# Nanobody variants against a Streptococcus phage tail terminator protein

The chemical problem at this site on the Streptococcus phage tail terminator protein is to cover a largely nonpolar surface, spread over loops and strands, while accommodating the backbone and polar side chains around it. The binder is a nanobody, and both chains are numbered sequentially. All structures and binding outcomes here are computed predictions, with no affinity measurements behind them.

Target sequence: MTFIDYLIEKVQEVSGEKPILGILGSSDVVAIIPMAGSFDNRALDESKIRVFAFQILTKSKKQQEAFSIMENLVNGLDGLSNESFTGGYLIKLECTTTTNFVEKDSDKNYLYTALFRAELGG

Starting nanobody: EVQLVESGGRLVRTGGSLRLSCAASGRTSDLNVMGWFRQAPGKEREVVAAIFPSVGLRWHADFVKGRFTISRDNAKNTVYLQMNSLKPEDTAVYYCAALFHDPAPPPLRLYWGQGTQVTVSS

The two are predicted to dock like this:
């Protein structure tokens, strides 16, 4: 179970929604978007600390719902540490930019985003 | 700007195989994610698979697991969807989508292709 698998599980646990990696479709509520420069995609070196940067998007027809899901995610993910996964462990996970309104899209969904940074050992 | 052109959709029999292609052209640097979506008549668009080139990650929705495979030609900014063991419920218009830029919100540089029809007959 890699860090990505760990993150998917944790986001689902905290938000109550099964997240998707990447672009939100019409029925999706939560997306995890890995950001460029998160880490070299080679195997982790035991002597290195790797950074995994990602964005989460939330979407709902109801503005308060999209906002609340994002707030739950910010509160539930910020400060996580000491978690093990295949190939390493989570040193810490931080929310680096808290909940921001993105847009109301053409399908009348309200979108919010927040940015996160995970430091990985192992 | 960026243009996405899908190709490869056609009529196939149940149990058959098909390969879809999506070529990205224009200002294609900073690609974060490319993915395949589908929309059946009277249904909402749903995500099928996604690829994250900078982190070497591929993702597939549960309903296509083991049957469809997303891949990328690193040299050509072309993404493929290999579709095996096709079922009538796979009948849909398949769309390519790409997200560029690590978003500091806003804006998101999100692009969609025109779609390619896949029809699976019994």

In the starting model, binder V33, F37, L99, L110 and W112 surround target I23. Binder F52, L57 and W59, all in CDR2, meet target L21, and binder D62 forms a salt bridge with target K18. Each mutant is made from and compared with the current lead, initially this design.

(1) Four edits, S to F at position 29, N to L at 32, F to A at 52 and P to T at 105, give a predicted loss. Binder N32 originally hydrogen-bonds to the backbone of target P34, and binder F52 covers target L21, G22 and P34. The mutant cannot be placed reliably, but removing the amide and the ring plausibly costs both interactions.

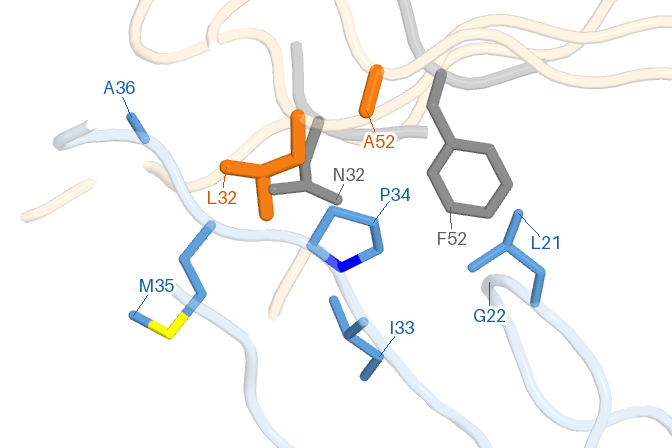
N to L at position 32 and F to A at 52 near target L21, G22 and P34, with old side chains gray, new ones orange and target residues blue. Each close-up shows one of several predicted models, with close polar atoms joined by dashes; a bond that most other predictions lack is treated as absent in the text.

(2) With A to F at position 50, W to V at 59, D to Y at 102 and P to T at 103, predicted affinity is lower. In the current lead, target L21 lies against binder W59 and grazes binder A50. Valine may cover too little of it, or phenylalanine may crowd it, though the new geometry is uncertain.

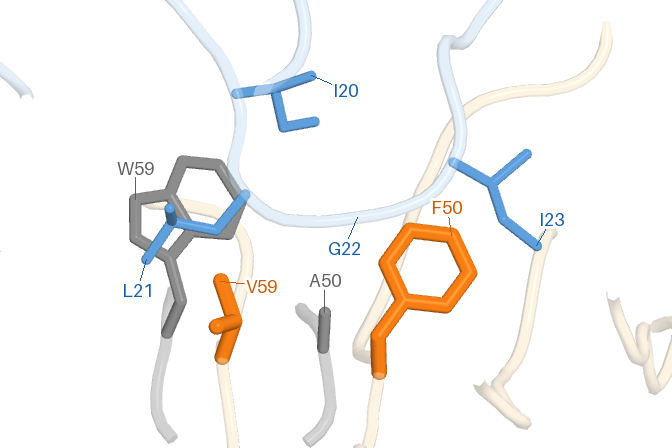
W to V at position 59 and A to F at 50, beside target I20 through I23.

(3) Combining N to D at position 32, F to H at 52, L to Y at 57 and L to H at 99 brings a predicted loss. Binder L57 normally meets target I4 and L21, and binder L99 meets target I23 and I33. No dependable complex emerges, but every replacement is more polar, which probably suits this greasy surface poorly.

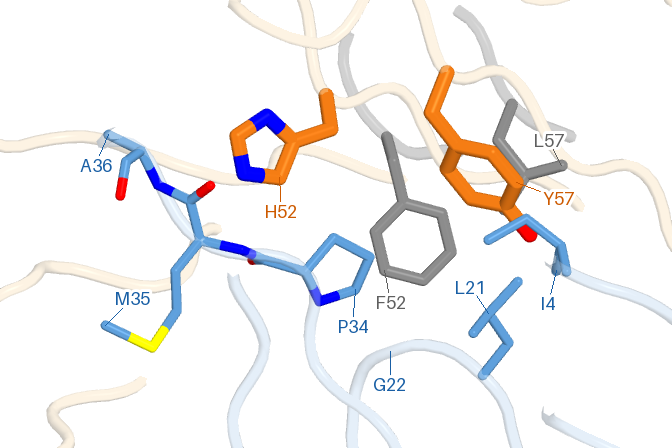
F to H at position 52 and L to Y at 57, with target I4, L21 and P34.

(4) The CDR3 pair L to V at position 99 and P to F at 106 lowers predicted affinity. Valine may fall short of target I23 and I33, while phenylalanine adds bulk where proline only brushes target V102. Both readings are inferences, since the mutant's placement is unresolved.

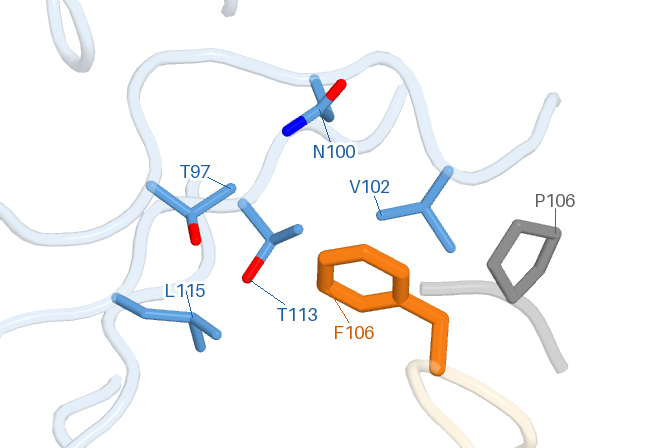
P to F at position 106, overlaid on the earlier design's pose near target N100, V102 and T113.

(5) For L to H at position 99, D to I at 102, P to R at 105 and L to W at 110, the result is a predicted loss. Both leucines press against target I23, whereas the other two positions lack consistent partners. The new contacts are unknown, but a polar ring and a bulky indole could disturb that cluster.

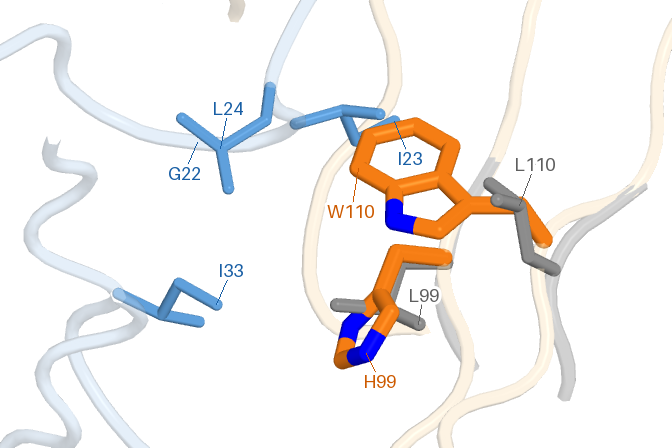
L to W at position 110 and L to H at 99, superposed on the earlier pose around target I23 and I33.

(6) A single edit, V to L at position 55, gives a predicted gain. This CDR2 valine only skims target P34, M35 and S38, while leucine settles against P34. The longer reach is a likely explanation in this background. The mutant becomes the current lead.

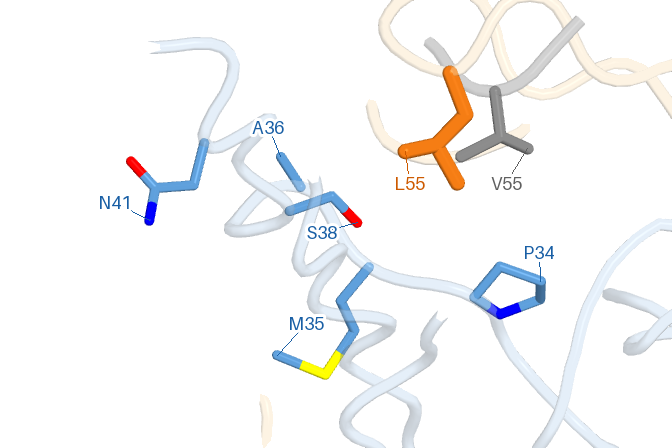
V to L at position 55, beside target P34, M35 and S38.

(7) Together, A to F at position 50, W to L at 59, A to M at 97 and P to Y at 106 produce a large predicted loss. The alanines lie lightly against target L21 and I23, and the proline now rests on target V102, so larger residues may not fit. The tryptophan over target L21 also goes. Without a trustworthy model, these causes remain conjectural.

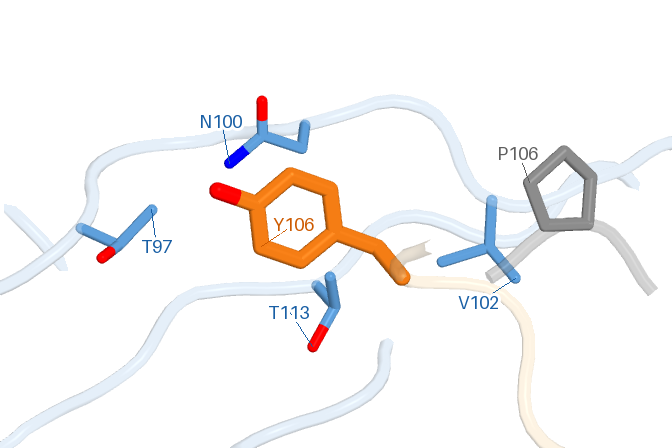
P to Y at position 106, laid onto the earlier pose near target N100, V102 and T113.

(8) After S to D at position 54, L to I at 99, A to S at 104 and P to A at 105, predicted affinity is much lower. Isoleucine branches nearer the backbone than leucine and may fit target I23 and I33 less well. Aspartate also brings charge to a position bordering target A36. The resulting arrangement is too uncertain to support either idea.

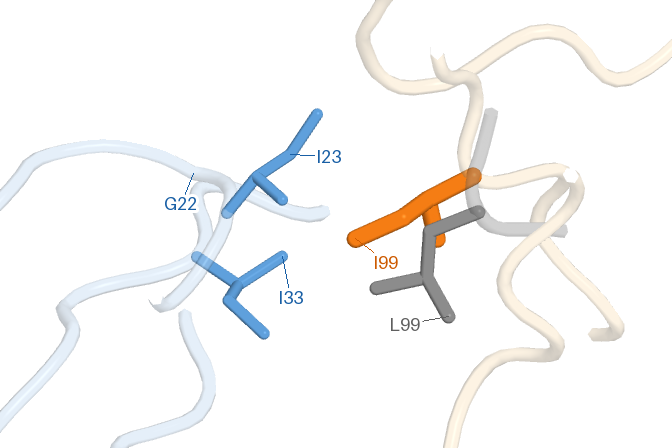
L to I at position 99, with target G22, I23 and I33.

(9) The set L to V at position 55, D to N at 102, P to L at 106 and L to I at 110 yields a predicted gain. Binder I110 keeps the contact with target I23, and binder W59 gains one with target I20. However, binder V55 has a looser hold on target P34, position 106 leaves target V102, and position 102 still has no regular partner. The contacts therefore explain the result only partly. All four edits pass into the current lead.

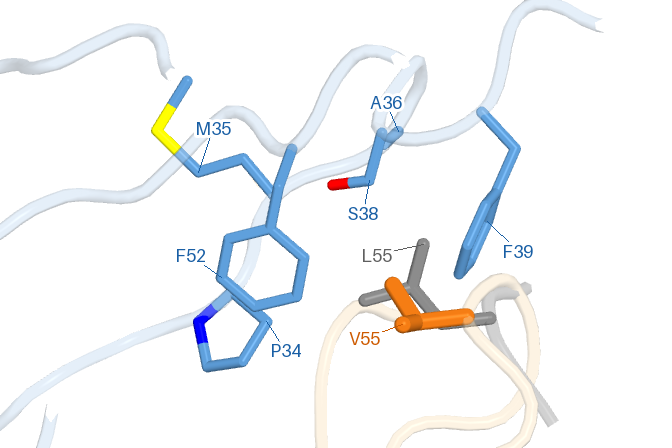
L to V at position 55, near target P34, M35, S38 and F52.

(10) Pairing N to S at position 32 with L to Y at 108 causes a large predicted loss. In the current lead, binder N32 makes only glancing contact with target I33 through A36, while binder L108 sits against target L57. Tyrosine may be too large there, or serine too short to reach the target backbone. The mutant has no well-defined binding mode.

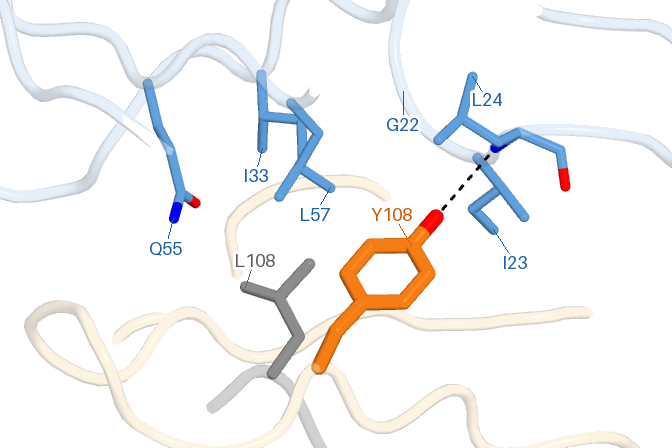
L to Y at position 108, among target I23, I33, Q55 and L57.

(11) With L to S at position 57, H to S at 101, P to T at 105 and L to V at 108, predicted affinity falls sharply. Beforehand, binder L57 touches target I4, binder H101 grazes target M35, and binder L108 meets target L57. Shortening all three probably reduces the buried surface, although the new contacts cannot be assigned.

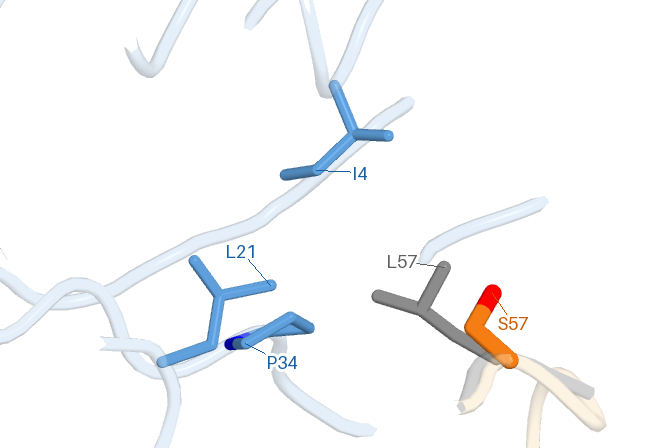
L to S at position 57, overlaid on the earlier pose beside target I4, L21 and P34.

(12) The edits F to G at position 52, V to G at 55, H to A at 101 and P to T at 105 bring a large predicted loss. They remove the ring spanning target L21, G22 and P34, along with light contacts around target M35. Two glycines may also loosen CDR2. Modelling does not settle on a bound orientation.

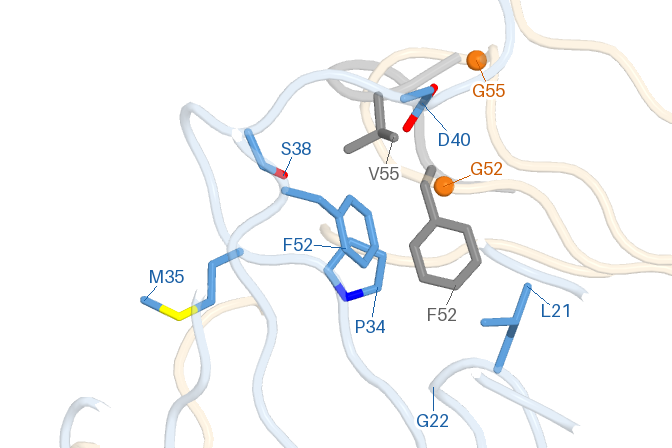
F to G at position 52 and V to G at 55, with target L21, G22, P34 and M35.

(13) With L to I at position 31 and V to S at 55, predicted affinity is much higher. Position 31, in CDR1, has no persistent target contact before or after, and serine gives up valine's faint contacts around target P34. Elsewhere, binder V33 now also lies against target G22. A subtle loop adjustment is possible, but the contacts do not account for so large a change, and neither edit is isolated. Both enter the current lead.

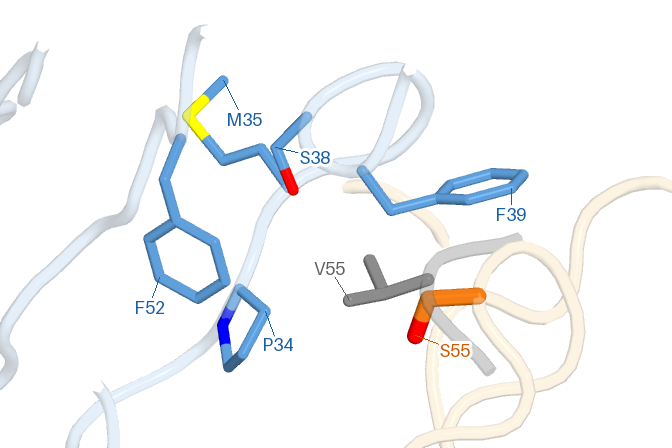
V to S at position 55, near target P34, M35 and S38.

(14) On its own, W to L at position 59 gives a large predicted loss. The tryptophan spans target I20 and L21, and the leucine mutant cannot be positioned with confidence. Because leucine is also nonpolar, the result suggests that the broad, flat indole matters beyond simple hydrophobicity.

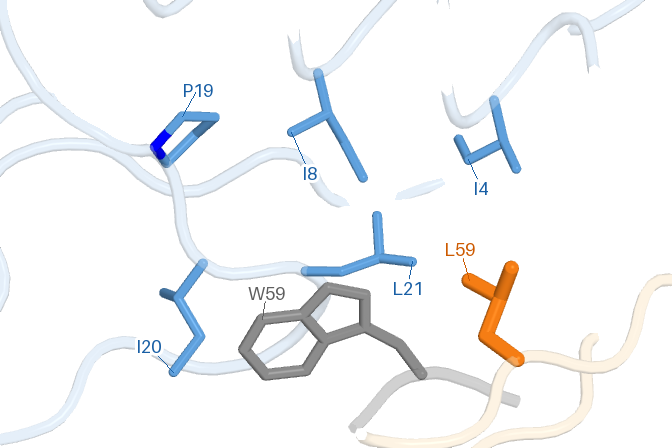
W to L at position 59, beside target I4, I8, I20 and L21.

(15) Combining F to S at position 52, S to G at 54, H to S at 101 and L to V at 108 leaves predicted affinity far lower. In the current lead, binder L108 nestles among target L57, V102 and L111 and makes a backbone hydrogen bond to target E103. Binder H101 rests on target A36, and binder F52 still covers target L21, G22 and P34. Smaller residues probably weaken all three patches, though no reliable structure confirms this.

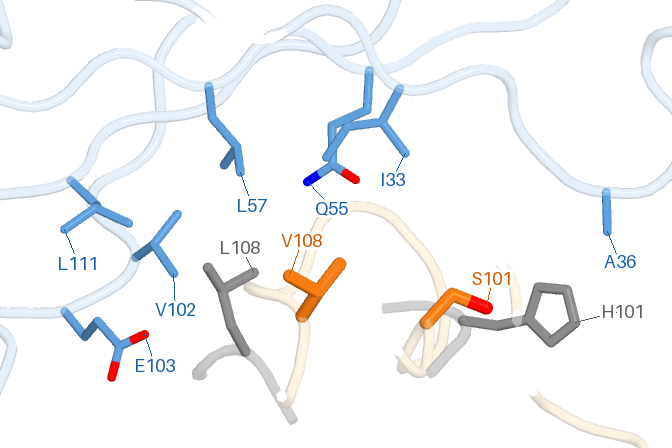
L to V at position 108 and H to S at 101, superposed on the earlier pose with target A36, L57, V102 and L111.

Mutant 13 ranks highest overall, with a large predicted gain over the start and an interface modelled with moderate confidence. It carries L to I at position 31, V to S at 55, D to N at 102, P to L at 106 and L to I at 110.

Final nanobody: EVQLVESGGRLVRTGGSLRLSCAASGRTSDINVMGWFRQAPGKEREVVAAIFPSSGLRWHADFVKGRFTISRDNAKNTVYLQMNSLKPEDTAVYYCAALFHNPAPLPLRIYWGQGTQVTVSS

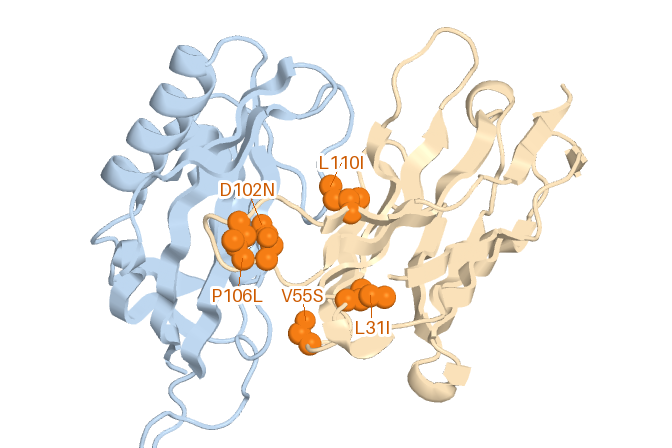
The whole final complex, with the target pale blue, the binder pale orange and side chains that differ from the start as orange spheres.

The predictions favor a binder that closely covers the target loop from I20 to I23. Aromatic binder residues W59 and F52 lie over target L21, while nonpolar binder V33, F37, L99 and I110 enclose target I23. Leucine also serves at position 110, and binder L108 extends the coverage to target L57, V102 and L111. Polar contacts complete the modelled interface: binder N32 with the backbone of target P34, binder D62 with target K18, and binder E44 and R45 with target S27 and S26. Position 55 appears more permissive, since leucine, valine and serine each occur in a mutant with a predicted gain.

The clearest edit to avoid is W to L at position 59. Evidence from combined edits is less direct, but it also disfavors small or polar residues at binder position 52, replacement of binder N32, L99 or L108, a shorter side chain at 101, and added bulk at 50.